# Editing a minibinder against a streptococcal DUF5011 domain-containing protein

The binder covers a patch where a short helix of the target lies beside several strands and their loops, offering charged, aromatic and aliphatic side chains. The target is a DUF5011 domain-containing protein from Streptococcus, and the binder is a helical protein of 91 residues.

Target sequence: MYTKDGTEKQNLVNVGWKYEGIGWYAPTEGSSVYRLYNSNAGDHHYTLSKKEKDNLVKVGWKYEGIGWYSADTTTGEKLYRAYNPNARAGSHNYTRSWEEQSSLIKVGWKDEGIAWYGIKQANPTITGVSDTVLNQTTESIDSLKGVKATDFLGKTLKVTVSGEINYKVAGTYTLTYTAVDSYGNKATKTRKVTVKAVANPTITGVSDTTISQTTAAFDAKKGIVAKDSTGKEISYQVSGEVNTKK

Starting binder: LPEIFREYGLTEEDLVVLAEVAAKLQEGKEESEFTEEERALQRRIEEEARRQGMSPSIFPSLFPYMIRQLAAYLREKGEPADPAEFAREFR

Computed backbone of the complex, before any changes:
């Protein structure tokens, strides 16, 4: 037994751990991988084959129940097994690498083919992130609205966002969205947020007006409308005086 | 004939060869000292195991199991249970 899983008990066969990092992972359901123990050799054997399990029991191995489950043969990642008949303990090697399997066969290990299938991992998927254009009149946005992430099995993941938007300053801002699954796989996406300057207000209805000295009062605001760049009416002031005496 | 032998296509004639192999192993002899007939029987058993879907991991347990089944069979039949004695009587 030559593998390590930091949370597993010492006397359990660890699955596939190698120099280059995390080995393979078993799904929580799927085809049963049977576990058998040979007390004469102090060795374990794992198999998807009920027929092989039954025959190993017949010839003296102890059946220890289902060790774990295999992923689907069409979607899972192959795990190759090689057997060293000259080893008493640790006579099996498990690897995802055909290169490693081939090398062992070249030095005399027996090729036992595909043992079972581990989870084929992929980075999460983040959806709902698209570039956005705002006016300076916007107080804020919910940067996570409509943003979803799922792991490669379809399970919902929390999305975090980084980056800041100064809604009062026209410019382009970048938000970065991150999702990390429980297996350590990570995805990021960026959103460009453009804050547009508000155009100068417009005032309509202003014209030069001639009045006579008999005019009782002049309404400098009559017919005048001020609008912001979106067409919304806004307040304005008038200054200056008109003398109507006449 | 015990079921294991039928499952592997072994005949009573093959049991004499198996007894010779058992006797040699009992004496501590290695495969280099098997006759061609004995090696052929071994290959037939191994090929049949493979045909049944067994990995090579079964062989260190399968052959001792067959030898134990042979001894039990010979005892039941009133024959010498000692593989060497049985082989000598049937040569």
């Amino acid at each position: 037994m030559y593998t390590k899983d930091g949370t597993e008990k010492q006397n359990l066969v660890n699955v596939g751990w190698k120099y280059e990092g995390i080995g393979w992972y078993a799904p929580t359901e799927g085809s049963s991988v049977y576990r058998l123990y040979n007390s004469n050799a102090g060795d374990h054997h794992y198999t998807l084959s009920k027929k092989e399990k039954d025959n190993l029991v017949k010839v003296g191995w102890k059946y220890e129940g289902i060790g774990w489950y295999s992923a689907d043969t069409t979607t899972g990642e192959k795990l190759y097994r090689a057997y060293n008949p000259n080893a008493r303990a640790g006579s099996h090697n498990y690897t995802r690498s055909w290169e490693e399997q081939s090398s062992l066969i070249k030095v005399g290990w027996k090729d036992e083919g595909i043992a079972w299938y581990g989870i084929k991992q992929a980075n999460p998927t983040i959806t709902g992130v698209s570039d956005t254009v705002l006016n300076q009149t916007t107080e804020s946005i919910d940067s996570l609205k409509g943003v979803k992430a799922t792991d490669f099995l379809g399970k919902t993941l929390k999305v975090t966002v980084s980056g800041e938007i100064n809604y009062k300053v026209a410019g382009t801002y970048t938000l970065t969205y991150t999702a990390v699954d429980s297996y350590g796989n990570k995805a990021t996406k960026t959103r460009k947020v453009t804050v547009k300057a508000v155009a100068n207000p417009t005032i309509t209805g202003v014209s030069d007006t001639t009045i006579s000295q008999t005019t009782a009062a002049f309404d400098a605001k009559k017919g005048i409308v001020a609008k912001d760049s979106t067409g919304k009416e806004i307040s304005y002031q008038v200054s200056g005086e008109v003398n109507t005496k006449k | 004939l015990p079921e294991i032998f039928r499952e592997y296509g072994l005949t009573e004639e093959d049991l004499v060869v198996l007894a010779e192999v058992a006797a040699k192993l009992q004496e501590g002899k290695e495969e280099s000292e098997f006759t061609e007939e004995e090696r052929a029987l071994q290959r037939r058993i191994e090929e049949e195991a493979r045909r049944q879907g067994m990995s090579p991991s079964i062989f260190p347990s399968l052959f001792p199991y067959m030898i134990r089944q042979l001894a039990a069979y010979l005892r039941e039949k009133g024959e010498p249970a000692d593989p060497a004695e049985f082989a000598r009587e049937f040569r």

All structures and changes in binding described here are computed, not measured at the bench. Each mutant is built from and compared with the working design, the best so far.

## E to R at position 7, P to F at 60, Y to T at 65

Computed against the starting design, this mutant is strongly negative for binding, with no reliable pose. Binder E7, in helix 1, forms a salt bridge with target K58, which arginine would likely repel. In helix 4, binder Y65 lies against target K58 and V59, while P60 only grazes target Y83. Lost charge pairing and packing are plausible causes, but the edits cannot be separated.

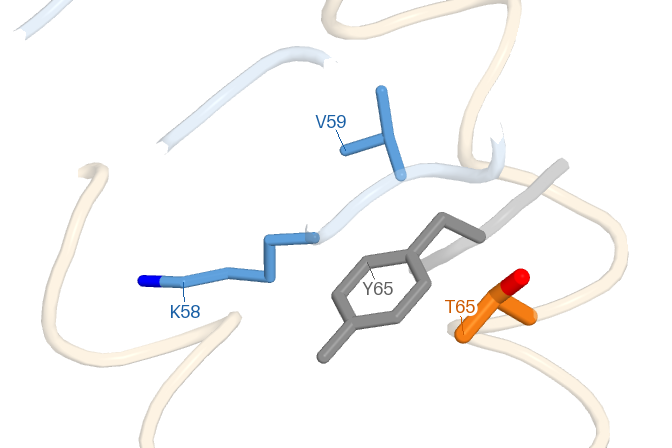
Y to T at position 65 beside target K58 and V59, with the old side chain gray, the new one orange and target residues blue. Only one of the repeated predictions is pictured each time, with dashes for its possible hydrogen bonds; a bond that most other predictions lack is treated as absent in the text.

## S to K at position 55, S to Y at 61

Scoring places this mutant about level with the working design. At binder loop position 55, lysine gives up serine's side-chain hydrogen bonds to target E52 and E112 but keeps the backbone bond to E52. At 61, in helix 4, tyrosine trades a hydrogen bond to target W61 and contact with V59 for packing on A41 and W61. Gains and losses may cancel, and neither edit is kept.

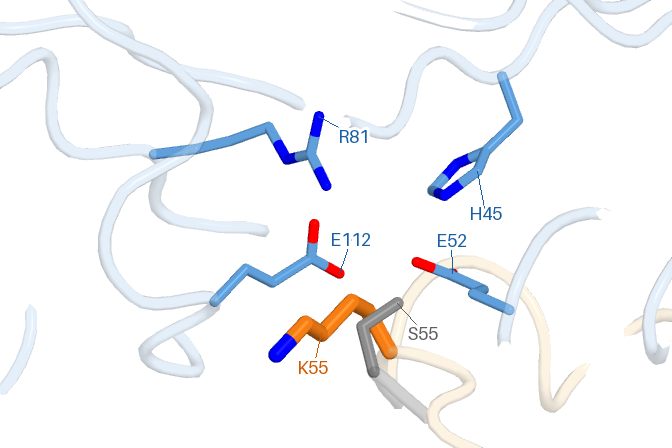
S to K at position 55 near target H45, E52, R81 and E112.

## S to T at positions 57 and 61

As a result of these edits, much predicted affinity is lost, and the pose becomes uncertain. Binder S57, early in helix 4, hydrogen-bonds to target H92 and E112, and binder S61 to target W61. Threonine retains the hydroxyl, so its added methyl may crowd one site or suit the helix less well.

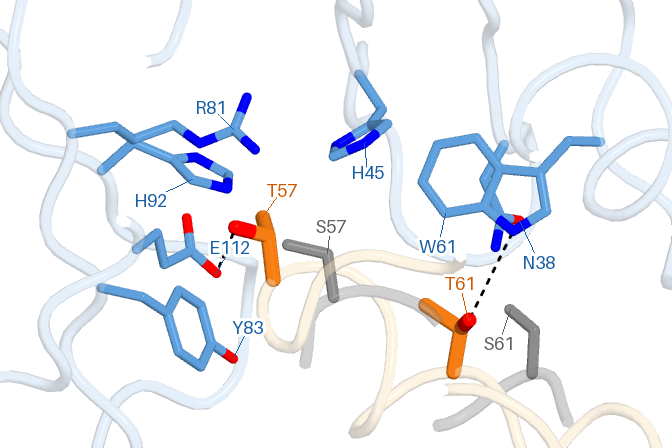
S to T at positions 57 and 61 among target N38, H45, W61, H92 and E112.

## Y to W at position 65, R to K at 68

Computed against the working design, this pair is positive for binding, and both edits carry forward. Binder W65 keeps tyrosine's packing on target V59, leaves K58, and adds a hydrogen bond to the V59 backbone, a role suited to the indole NH. Further along helix 4, binder R68 scarcely reaches the target, and lysine makes no lasting contact. Tryptophan is the likelier contributor, though it is not isolated. Binder R51 and Q52, in helix 3, also gain backbone hydrogen bonds to target K51 and N55, respectively.

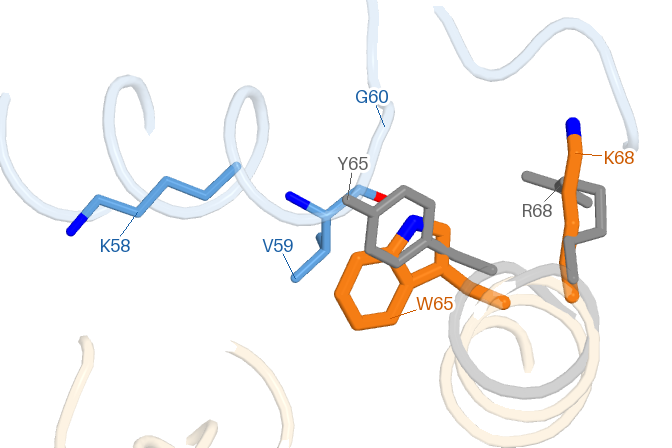
Y to W at position 65 and R to K at 68, with target K58, V59 and G60.

## R to F at position 51, S to L at 57, W to K at 65

Scoring puts this mutant far below the working design, without a dependable pose. Leucine cannot reproduce binder S57's side-chain hydrogen bonds to target H92 and E112, and lysine removes the ring covering target V59. Binder R51 bonds through its backbone, so the effect of phenylalanine is harder to judge.

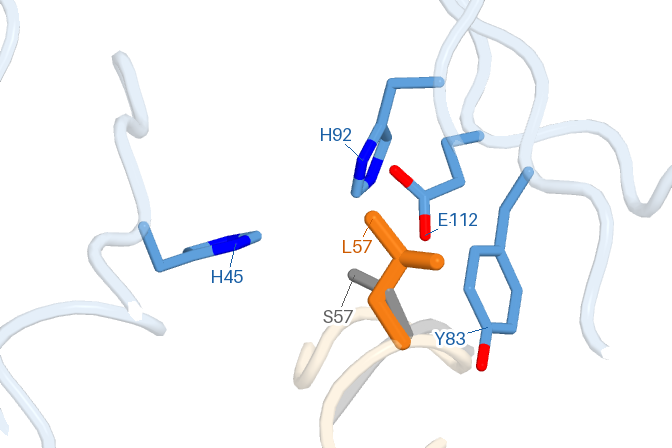
S to L at position 57 beside target H45, Y83, H92 and E112.

## I to Q at position 58

With this edit, predicted affinity is neither clearly gained nor lost. Binder I58, in helix 4, nestles against target H45, L56 and W61. Glutamine still packs on H45 and L56 and hydrogen-bonds to N38, H45 and W61. Those bonds may just repay the cost of burying an amide. Isoleucine stays.

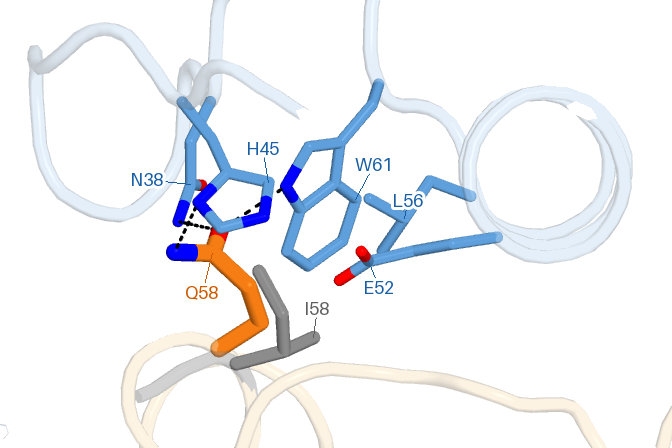
I to Q at position 58 among target N38, H45, L56 and W61.

## S to P at position 57

The computed result is strongly negative for binding, and no pose is trustworthy. Binder S57 rests on target Y83, hydrogen-bonds to H92 and E112, and also bonds to E112 through its backbone. Proline has neither a hydroxyl nor a backbone NH, so it probably dismantles this polar anchor.

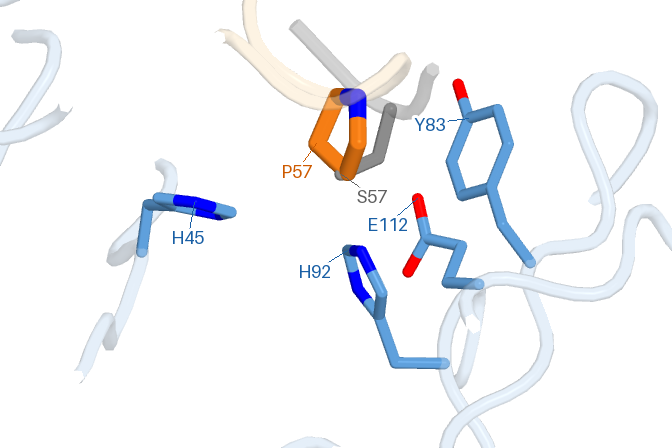
S to P at position 57 near target H45, Y83, H92 and E112.

## G to E at position 53, S to V at 57, W to F at 65

Scoring places this mutant below the working design, in a shifted pose. Binder V57 packs on target H45, W61 and H92 but loses serine's hydrogen bonds. Binder F65 lies on target K58 and V59 without tryptophan's bond to the backbone. Binder loop position 53 hardly meets the target as either residue. Packing seems a poor replacement for these bonds, though no edit is isolated.

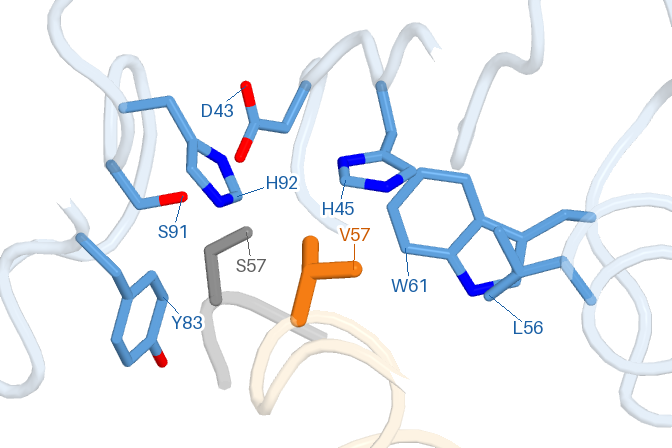
S to V at position 57 among target H45, W61, Y83 and H92.

## A to G at position 22, Q to A at 52, K to R at 68

As a result of these edits, predicted affinity is gained, and all three enter the working design. The restored binder R68 now packs on target N40, whereas lysine had no steady partner. Binder A52 keeps glutamine's backbone bond and packing with target N55, so the long side chain appears dispensable. Position 22, in helix 2, has no persistent target contact before or after. The N40 contact may help, but the credit cannot be divided.

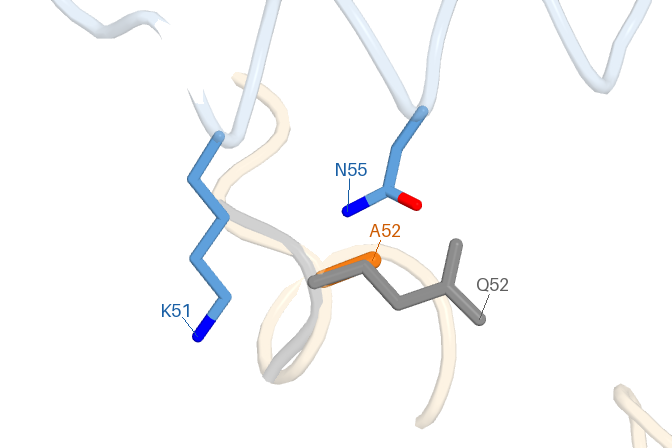
Q to A at position 52 beside target K51 and N55.

## I to Q at position 58, on the updated design

Computed on this background, the edit is strongly negative for binding, leaving no reliable pose. Binder I58 still sits against target H45, L56 and W61, so the contacts do not explain why glutamine was tolerated earlier. An edit that is neutral in one design need not be neutral in a close relative.

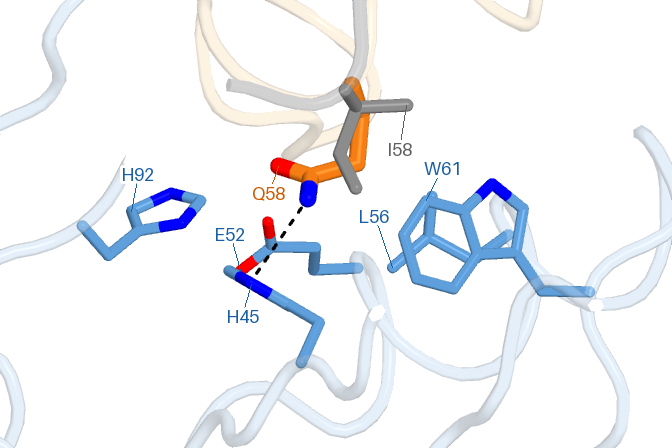
I to Q at position 58 near target H45, L56, W61 and H92.

## Y to H at position 8, R to W at 68

Scoring drops this mutant far below the working design, and its placement is uncertain. Binder Y8, in helix 1, packs on target V59, and binder R68 on target N40. The smaller, more polar histidine may cover valine poorly, or rigid tryptophan may not fit where flexible arginine does.

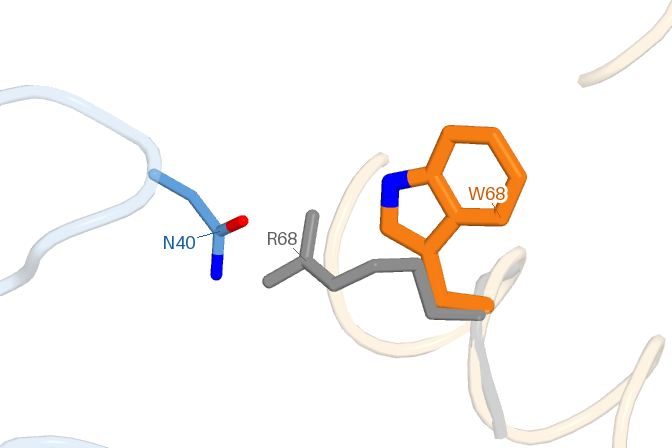
R to W at position 68 beside target N40.

## M to I at position 54

This edit costs predicted affinity. Binder M54, in the loop before helix 4, lies across target N55, L56 and V59, and isoleucine retains only N55 and L56. Nearby, binder S55 loses packing on target E112, and binder P56 on target K110. Branching next to the backbone may disturb how the loop sits.

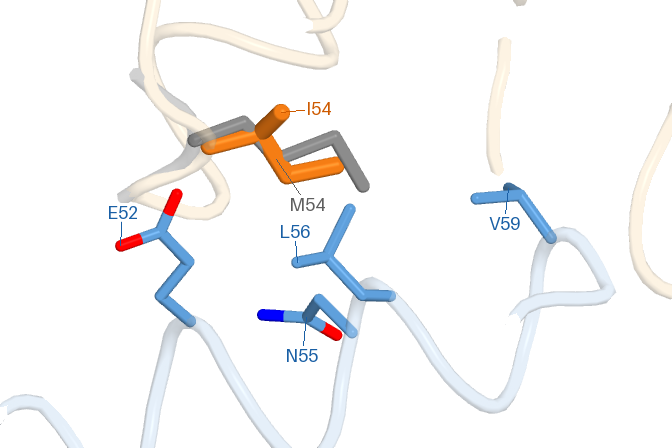
M to I at position 54 with target E52, N55, L56 and V59.

## E to R at position 7, A to G at 52, R to N at 68

The computed outcome is strongly negative for binding, with no settled pose. Binder E7 now only brushes target K58, but arginine would bring like charges together. Glycine removes binder A52's methyl beside target N55 and may loosen helix 3, while asparagine may fall short of target N40. Any of these could contribute.

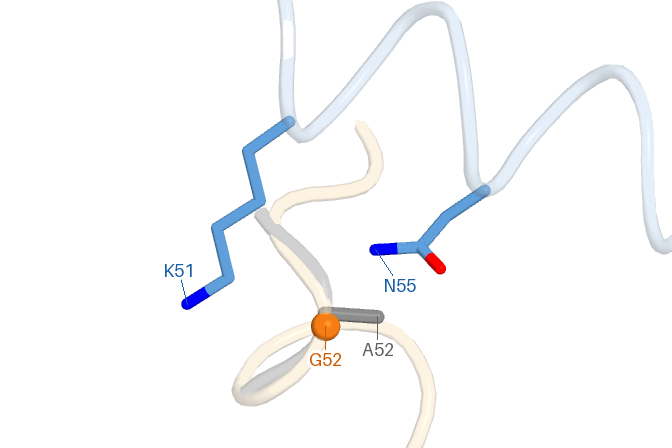
A to G at position 52 near target K51 and N55.

## P to A at position 56

Scoring ranks this mutant far below the working design. Binder P56 begins helix 4 and packs on target K110 and E112. Alanine keeps the K110 contact and swaps packing on E112 for a backbone hydrogen bond. So modest a change hardly explains the drop; proline's rigidity may hold neighbouring binder S55 and S57 in position.

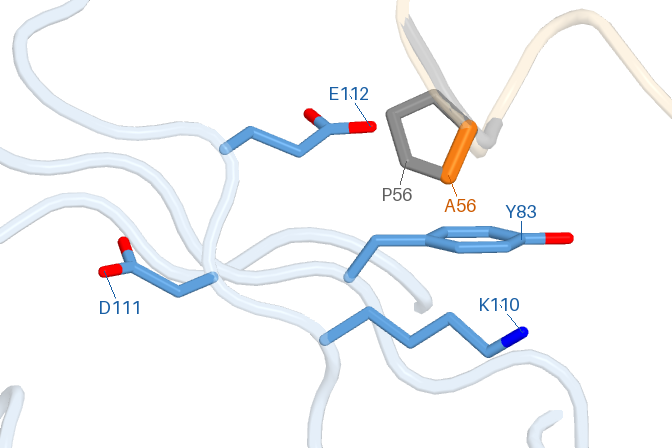
P to A at position 56 beside target Y83, K110, D111 and E112.

## M to F at position 54, I to A at 58

Predicted affinity falls steeply with this pair, and no convincing pose remains. Binder M54 and I58 both contact target L56. Phenylalanine may be too bulky against the target helix, while alanine probably leaves a gap beside target H45 and W61.

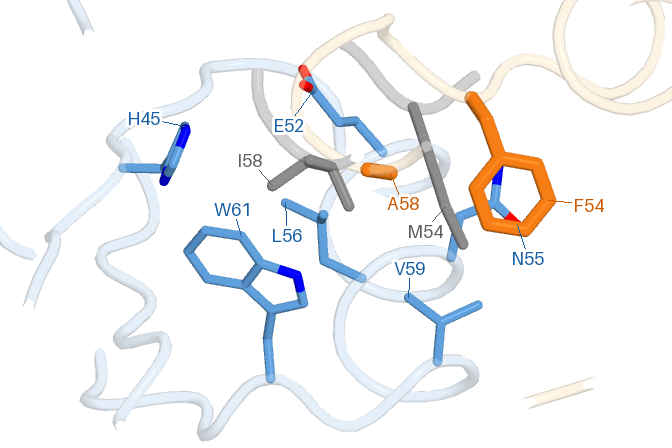
M to F at position 54 and I to A at 58, with target H45, N55, L56, V59 and W61.

## Y to L at position 8, R to K at 51, I to Q at 58

Computed against the working design, this mutant is strongly negative for binding and lacks a reliable pose. Leucine removes binder Y8's ring from target V59, while lysine at binder position 51 could in principle keep the backbone bond to target K51. Glutamine at 58 causes a large drop by itself on this background, so little can be learned about the other two.

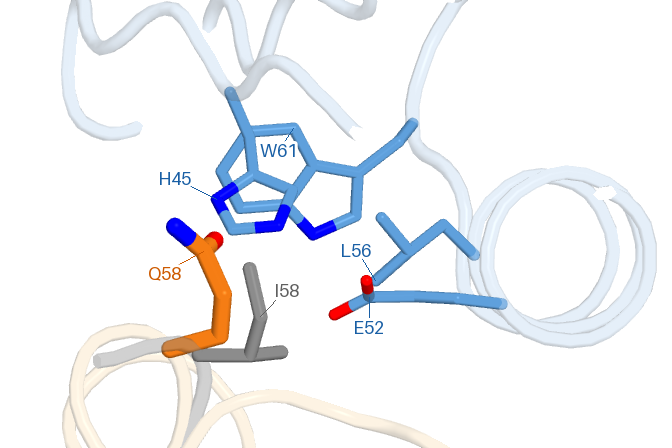
I to Q at position 58 beside target H45, E52, L56 and W61.

## M to L at position 54

Scoring places this mutant above the working design, and the edit is kept. Binder L54 holds methionine's contacts with target N55 and L56 and exchanges V59 for E52. Isoleucine also leaves V59 but gains no E52 contact, which suggests that leucine's branch, one carbon further out, fits this part of the helix better.

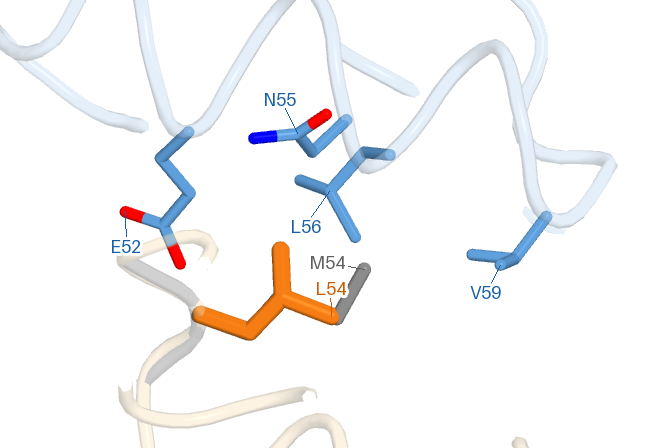
M to L at position 54 with target E52, N55, L56 and V59.

## What this target wants from a binder

The best design overall combines A to G at position 22, Q to A at 52, M to L at 54 and Y to W at 65, with R68 back as it began. Its modelled interface is confident, and it is predicted to bind far better than the start.

Final binder: LPEIFREYGLTEEDLVVLAEVGAKLQEGKEESEFTEEERALQRRIEEEARRAGLSPSIFPSLFPWMIRQLAAYLREKGEPADPAEFAREFR

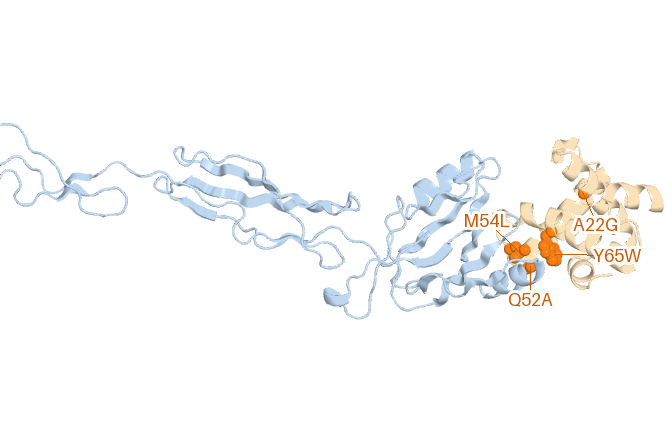
The final complex, with the target pale blue, the binder pale orange and side chains that differ from the start as orange spheres.

The predictions favor an interface centred on binder positions 54 to 58. Leucine at 54 fits against target E52, N55 and L56, and isoleucine at 58 against H45, L56 and W61. Between them, binder S55 hydrogen-bonds to target E52 and R81, P56 rests on K110 and E112, and S57 bonds to H92 and E112. Positions 56 and 57 appear especially demanding, since every mutant altering either ranks lower.

Around this centre, the models favor covering target V59 with binder I4, Y8, L62 and W65, with tryptophan also bonding to its backbone. Binder E7 pairs with target K58, binder R68 reaches target N40, and binder R51 and A52 bond to the target helix through their backbones.

The predictions argue against isoleucine at 54, alanine at 56, proline at 57 and, in the later design, glutamine at 58. Arginine at 7, bulkier residues at 57 and non-aromatic residues at 65 also look unfavorable, although they appear only alongside other edits.